Scientist: The target is replication factor A protein 3 from Mamiellales: MDDSAPRPRVNGEALVNFIGKTVLVVGEVTPRDANSATVKTADDKMITVNLAGAGAFGSKYVEFEATVDGADCVTECSRVEFGDDFDQYSYGELCKLINGKSKELFY

The starting binder is a nanobody, numbered sequentially along its chain: QVQLVESGGGLVQAGGSLRLSCGASGTSISTYFMGWYRQASGKQRELVASISPNGYIYYADSVKGRFTISRDNAKNTVYLQMNSLKPEDTAVYYCKANDPSDYYDYDYWGQGTQVTVSS

In silico complex, binder last:
Amino acid sequence: MDDSAPRPRVNGEALVNFIGKTVLVVGEVTPRDANSATVKTADDKMITVNLAGAGAFGSKYVEFEATVDGADCVTECSRVEFGDDFDQYSYGELCKLINGKSKELFY
Amino acid sequence: QVQLVESGGGLVQAGGSLRLSCGASGTSISTYFMGWYRQASGKQRELVASISPNGYIYYADSVKGRFTISRDNAKNTVYLQMNSLKPEDTAVYYCKANDPSDYYDYDYWGQGTQVTVSS
Repeated sequence: MDDSAPRPRVNGEALVNFIGKTVLVVGEVTPRDANSATVKTADDKMITVNLAGAGAFGSKYVEFEATVDGADCVTECSRVEFGDDFDQYSYGELCKLINGKSKELFY
Repeated sequence: QVQLVESGGGLVQAGGSLRLSCGASGTSISTYFMGWYRQASGKQRELVASISPNGYIYYADSVKGRFTISRDNAKNTVYLQMNSLKPEDTAVYYCKANDPSDYYDYDYWGQGTQVTVSS
């Protein structure tokens, strides 16, 4: 079964609206310790990711599939590392489009 | 399959306290995200407090410091201790459960319990 339930792409400002749900969130990672990282999202919010995997990253930008625990914290389910040339500004503009008047096109 | 039953609502004077309970049946809630929502007459349902399977807790700003969510997995029950109640806390309170690790992640809701806070 194809079976991927769509995960909403959610920027930092909107996380509070998805508490309890699994979302995709992208940002610039800074490790904090073995179990957490700080992520700066494309809308310039600082959030905490409670890590399931290693606390070290080979890429500046990471996409997390994560369950939202609170307005500024999530728990990692999985990750994809994007590499350092990811265009975070364009991603932020895409998130505005997805969550704005065009959301019917993506959901 | 999963059934949620709220209890503990009622009429209380401002400044008083109530403890709501949400008993679950049909599954263990140990892997479930649990939340308390409320809906005042004529308003949208709003999240009041939640607790993740890993113990992460969220409170709405309007209730921080006054309300406490907790879970007891052995009793398959979630609680909302409501202290220093105000008339604006008057609402029907609903328990919600979902398992974000489940592929289908279905939302289960209780039937609600009325809380009325008199001035």

Colleague: All structures and binding effects described here are computed predictions, not laboratory measurements.

Scientist: The first variant changes the binder's asparagine 54 to tyrosine and tyrosine 56 to histidine in CDR2, plus proline 100 to threonine in CDR3. What happens?

Colleague: Asn54 grazes target Thr75, Tyr56 contacts target Asn50 and Asp69, and Pro100 meets target Thr22 and Thr67. Together the swaps are predicted to weaken binding greatly, so the starting design remains the reference. No reliable pose emerges, and no swap can be singled out.

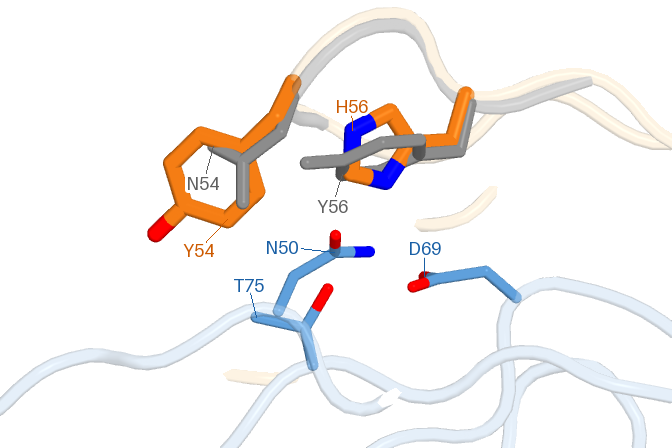
Tyrosine 56 to histidine and asparagine 54 to tyrosine, overlaid on the reference pose, with old side chains gray, new ones orange, and target Asn50, Asp69 and Thr75 blue. Throughout, dashed lines are the polar contacts of just the one model drawn; some don't hold up in repeat predictions, and the text doesn't count them.

Scientist: What about phenylalanine 33 to leucine, in CDR1?

Colleague: Phe33 rests against target Ile19 and Gly20. Leucine comes out far behind in the prediction, with no dependable placement. It is still hydrophobic, but may lack the broad, flat face needed to cover a glycine.

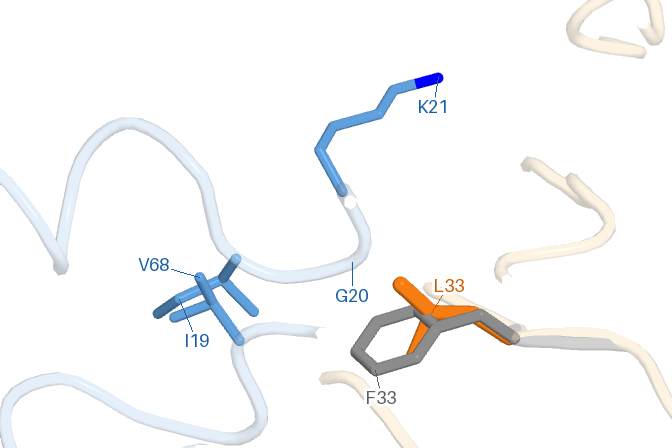
Phenylalanine 33 to leucine, overlaid beside target Ile19 and Gly20.

Scientist: In CDR3, Asp105 forms a salt bridge with target Lys21. How does aspartate 105 to glutamate fare?

Colleague: It scores below the reference. Glu105 bridges to target Arg7 instead, while touching Lys21 and Thr22. Binder Tyr56 trades packing on target Asn50 for Cys73, and Pro100 loses its Thr22 and Thr67 contacts. The longer side chain may pull the loop out of place.

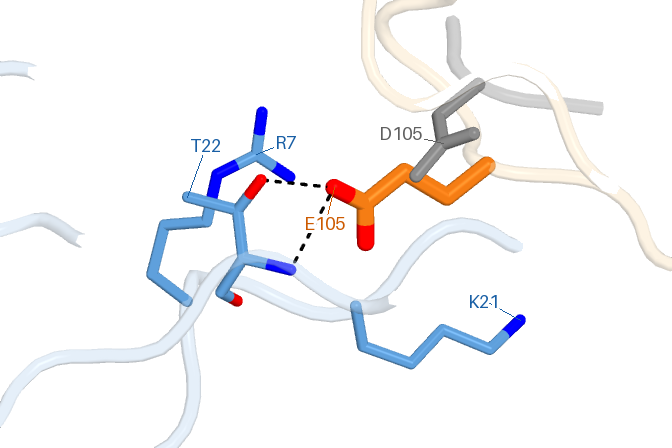
Aspartate 105 to glutamate, with target Arg7, Lys21 and Thr22.

Scientist: And serine 50 to leucine, in CDR2?

Colleague: Ser50 only brushes target Ile19. This variant is a much poorer predicted binder. Its pose is uncertain, but there may be too little room for leucine.

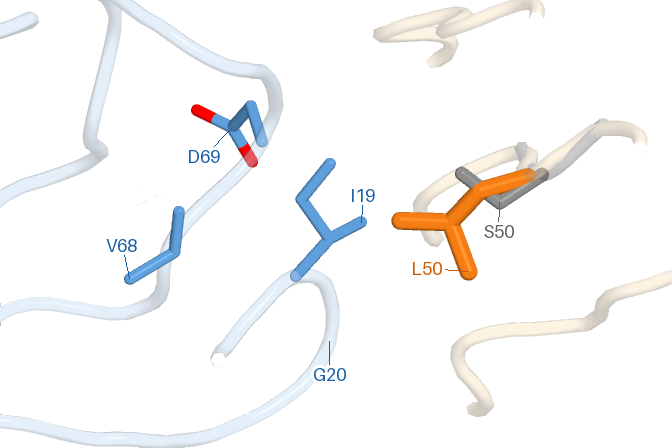
Serine 50 to leucine, overlaid near target Ile19 and Asp69.

Scientist: Suppose we combine proline 53 to tyrosine and isoleucine 57 to proline in CDR2 with serine 101 to arginine in CDR3?

Colleague: None of the old residues touches the target consistently. The combination is predicted to strengthen binding and becomes the reference. Tyr53 lies against the target strand from Thr75 to Cys77, hydrogen bonding to Glu76's backbone. Pro57 makes no steady contact, and Arg101 skims target Arg7.

The pose also shifts: binder Ser50 and Tyr56 bond to the backbones of target Asp69 and Asn35, respectively, and binder Ser52 meets Thr75, while some earlier packing by Tyr56 and Tyr58 disappears. Tyr53's added surface plausibly helps, but its effect cannot be separated from the other swaps.

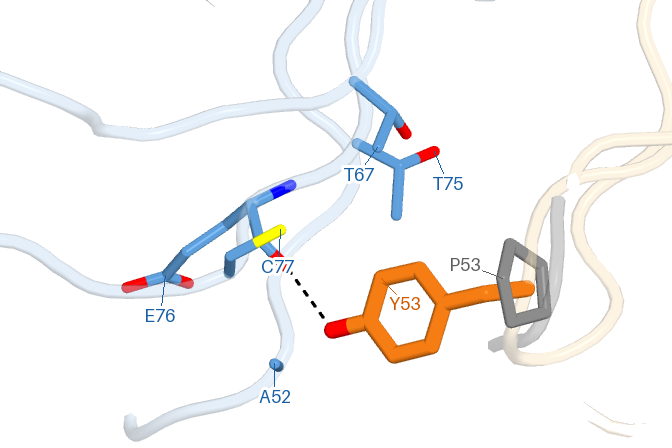
Proline 53 to tyrosine near target Thr75, Glu76 and Cys77, with the old binder overlaid on the new pose.

Scientist: Tyr103 in CDR3 now leans on target Ala5. What does tyrosine 103 to histidine do?

Colleague: It scores far below the reference and cannot be placed reliably. A smaller, more polar ring probably covers this target loop less well.

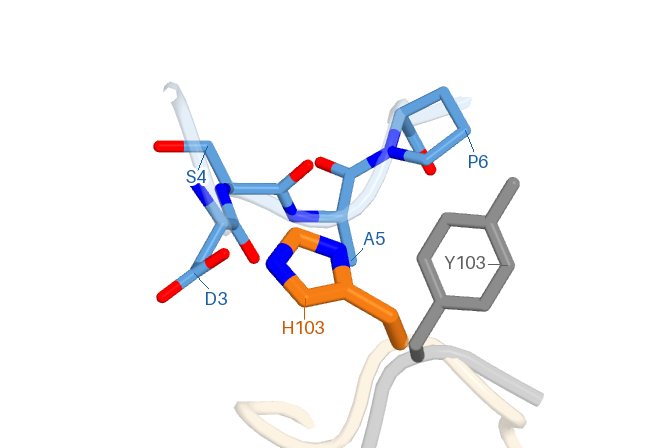
Tyrosine 103 to histidine, overlaid by target Ser4 and Ala5.

Scientist: How about proline 100 to arginine?

Colleague: Pro100 packs against target Thr67, and its backbone hydrogen bonds to target Arg7 and Thr22. Arginine comes out ahead in the prediction and joins the reference. Both bonds persist, the Thr67 packing goes, and binder Asp102 gains a backbone bond to Arg7. Removing proline's constraint may let the loop settle, since the new charge finds no salt bridge.

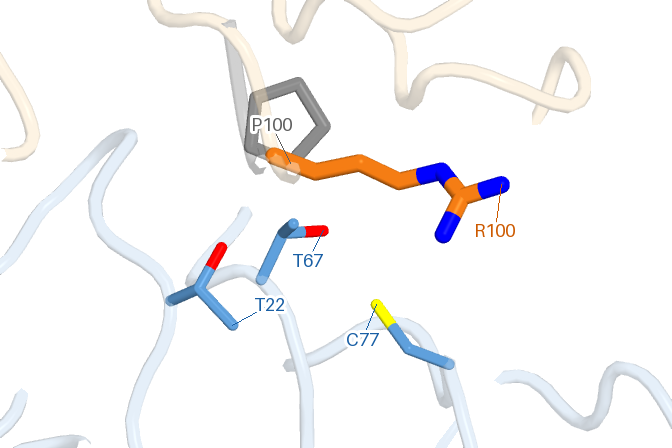
Proline 100 to arginine, with target Thr22, Thr67 and Cys77.

Scientist: What if we return arginine 100 to proline, alongside phenylalanine 33 to histidine and tyrosine 103 to arginine?

Colleague: Arg100 makes those backbone bonds, Phe33 covers target Ile19, Gly20 and Asp69, and Tyr103 now contacts target Ser4 and Arg7. Predicted binding weakens sharply, leaving no trustworthy pose. Altering both aromatic contacts could add to the cost of restoring proline.

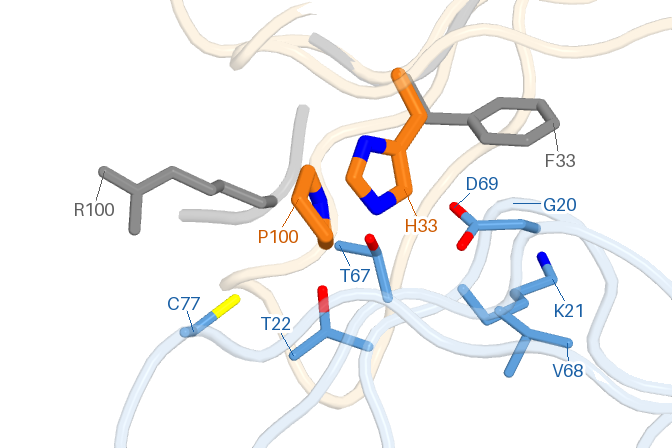
Phenylalanine 33 to histidine and arginine 100 to proline, overlaid near target Gly20, Thr22 and Thr67.

Scientist: And phenylalanine 33 to histidine alone, over that same target patch?

Colleague: It scores far below the reference, without a convincing pose. Since leucine also falls short, the patch seems to favor a side chain that is both aromatic and nonpolar.

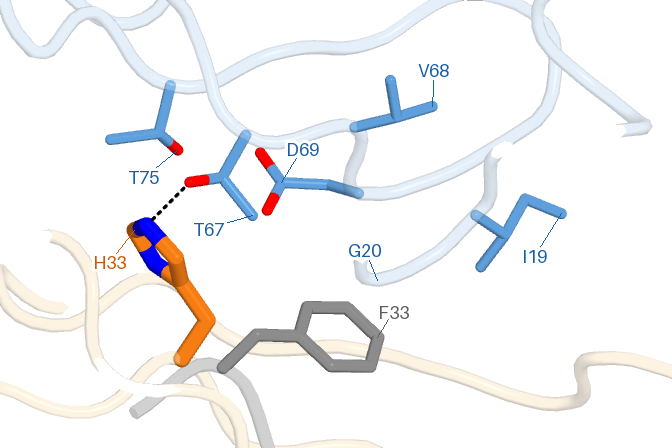
Phenylalanine 33 to histidine, with target Ile19, Gly20 and Asp69.

Scientist: Take phenylalanine 33 to glutamine, serine 52 to tyrosine and, in CDR3, aspartate 107 to proline. What follows?

Colleague: Besides Phe33's patch, these involve Ser52's contact with target Thr75 and Asp107's salt bridge to target Lys21. The variant is a far poorer predicted binder, with no settled placement. Lost packing, crowding and lost charge could each contribute.

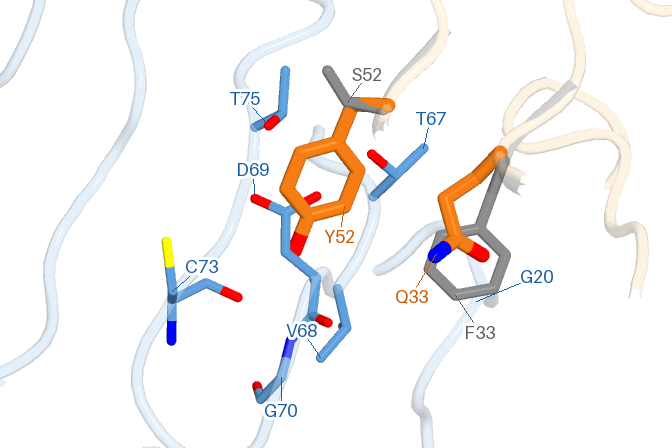
Phenylalanine 33 to glutamine and serine 52 to tyrosine, overlaid by target Gly20, Asp69 and Thr75.

Scientist: What about changing only Lys21's partner on the binder, aspartate 107 to isoleucine?

Colleague: That is predicted to weaken binding greatly. The pose is unresolved, but isoleucine cannot pair with lysine's positive charge, suggesting that the salt bridge matters.

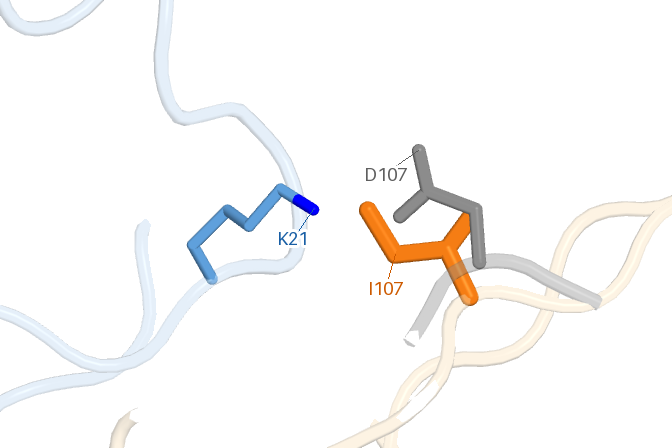
Aspartate 107 to isoleucine, overlaid opposite target Lys21.

Scientist: Binder Ser50 hydrogen bonds to target Asp69's backbone. How does serine 50 to valine compare?

Colleague: Valine falls far behind in the prediction and gives no reliable pose. It removes the hydroxyl and adds a branch, either of which might spoil a close approach.

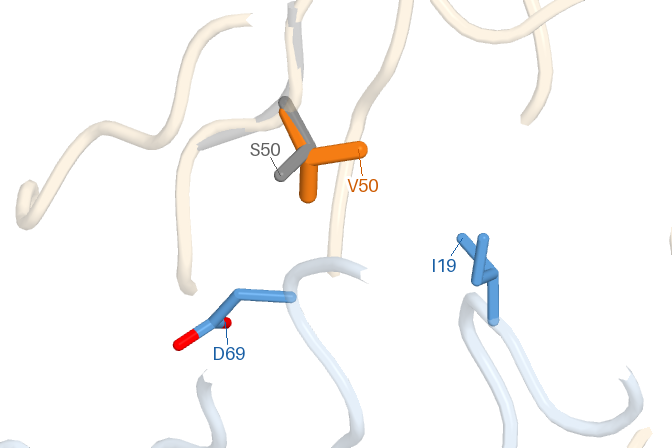
Serine 50 to valine, overlaid beside target Ile19 and Asp69.

Scientist: And serine 52 to threonine, where CDR2 meets target Thr75?

Colleague: It scores far below the reference, with its placement uncertain. Threonine keeps the hydroxyl, so its extra methyl may crowd the site, though the contacts do not explain so large an effect.

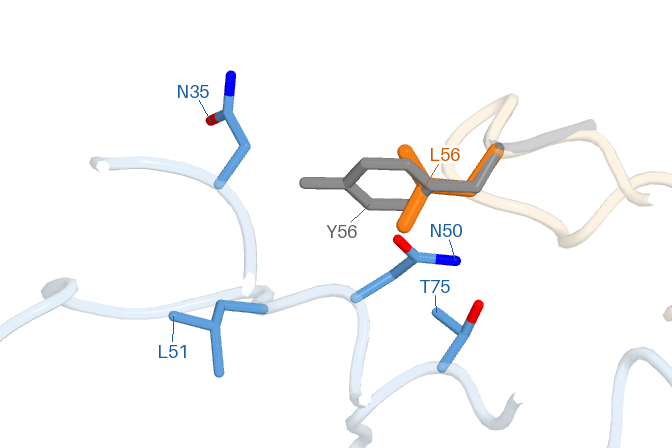
Serine 52 to threonine, with target Asp69 and Thr75.

Scientist: What comes of tyrosine 56 to leucine, with lysine 96 to phenylalanine and asparagine 98 to leucine in CDR3?

Colleague: Tyr56 bonds to the target backbone at Asn35 and Leu51, Lys96 does so at Ile19, and Asn98 sits against target Gly20. Predicted binding is much weaker, and no pose is dependable. None of the new side chains can hydrogen bond, which may be their shared drawback.

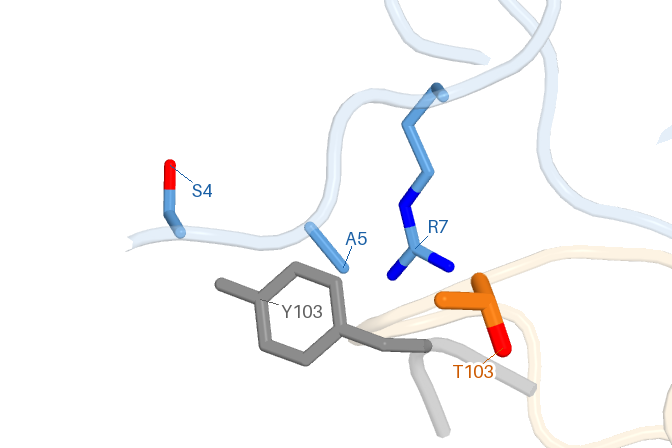
Tyrosine 56 to leucine, overlaid among target Asn35, Asn50, Leu51 and Thr75.

Scientist: How about phenylalanine 33 to alanine, asparagine 54 to serine and tyrosine 103 to threonine?

Colleague: The rings cover the target around Gly20 and Arg7, while Asn54 lightly touches target Ala52 and Thr75. This set comes out far behind in the prediction, lacking a clear pose. Losing both rings is a likely cause, although the swap at 54 may contribute.

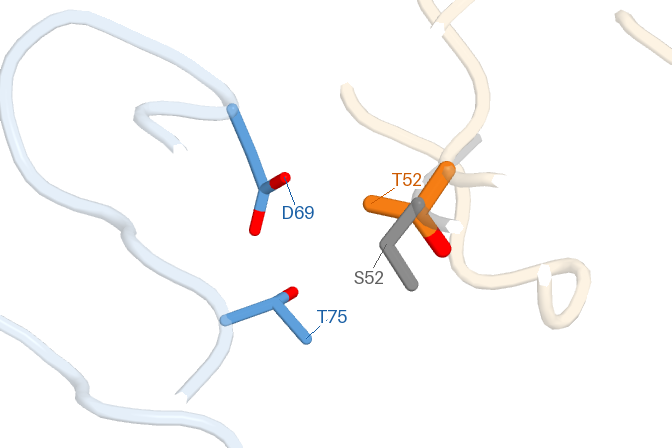
Tyrosine 103 to threonine, overlaid near target Ser4, Ala5 and Arg7.

Scientist: Back at the bond to target Asp69, what does serine 50 to tyrosine do?

Colleague: It makes a much poorer predicted binder that cannot be positioned with confidence. Tyrosine carries its hydroxyl much farther out. Taken with leucine and valine, this suggests that position 50 must stay small.

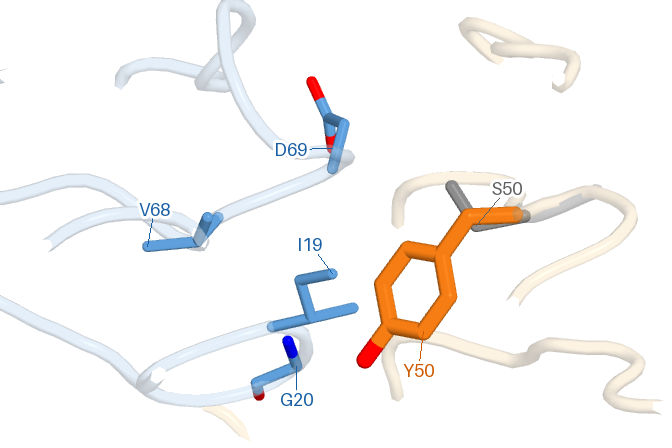
Serine 50 to tyrosine, overlaid by target Ile19 and Asp69.

Scientist: And aspartate 107 to glutamine, at the salt bridge with target Lys21?

Colleague: Glutamine scores far below the reference, with no secure pose. It is polar but neutral, so together with isoleucine it points to a need for negative charge.

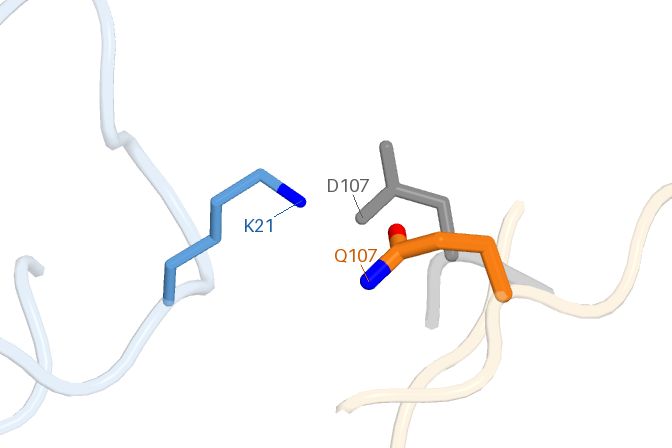
Aspartate 107 to glutamine, with target Lys21.

Scientist: Within CDR2, what about tyrosine 53 to phenylalanine, tyrosine 56 to glutamine and tyrosine 58 to histidine?

Colleague: Tyr53 bonds to the target backbone at Glu76, and Tyr56 at Asn35 and Leu51. Tyr58 bonds to target Asp72 and lies over Asp69, Gly70 and Cys73. The swaps are predicted to weaken binding severely. No credible pose remains, perhaps because these tyrosines supply packing and hydrogen bonds together.

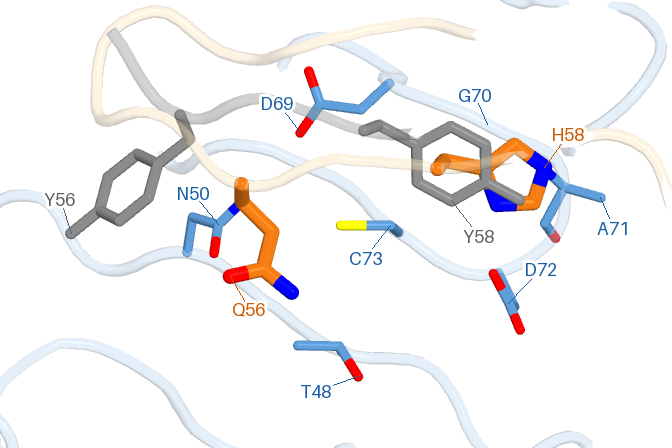
Tyrosine 58 to histidine and tyrosine 56 to glutamine, with target Asn50, Asp69, Gly70 and Asp72.

Scientist: Which design is best overall?

Colleague: The one carrying proline 53 to tyrosine, isoleucine 57 to proline, proline 100 to arginine and serine 101 to arginine. It is a far better predicted binder than the start, and its interface is modelled with moderate confidence.

Its sequence is: QVQLVESGGGLVQAGGSLRLSCGASGTSISTYFMGWYRQASGKQRELVASISYNGYPYYADSVKGRFTISRDNAKNTVYLQMNSLKPEDTAVYYCKANDRRDYYDYDYWGQGTQVTVSS

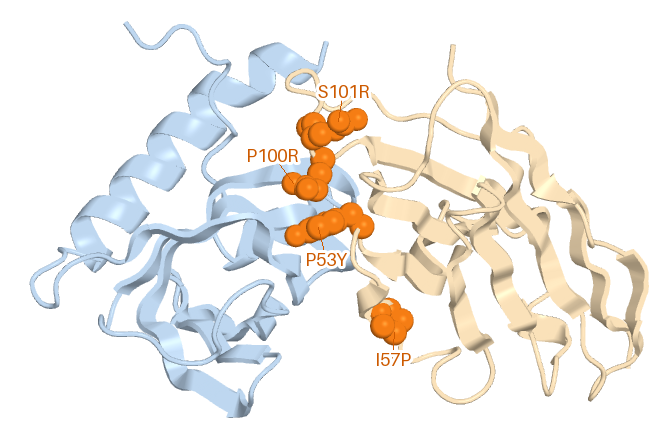
The whole final complex, with the target pale blue, the binder pale orange and side chains differing from the start as orange spheres.

Scientist: What does this target want from a binder?

Colleague: The predictions favor a nonpolar aromatic ring at binder position 33, over target Ile19 and Gly20, and aspartate at 107, paired with target Lys21. Nearby, aspartate suits 105 better than the longer glutamate. Small serines fit at 50 and 52, against target Asp69 and Thr75, and tyrosine at 103 covers the target's N-terminal loop.

Tyrosines at 53, 56 and 58 combine packing with hydrogen bonds, though the evidence for them comes from grouped swaps. At 100, where the binder's backbone makes the bonds, arginine is favored over proline. The predictions argue against enlarging the serines, shrinking the rings or neutralizing Asp107.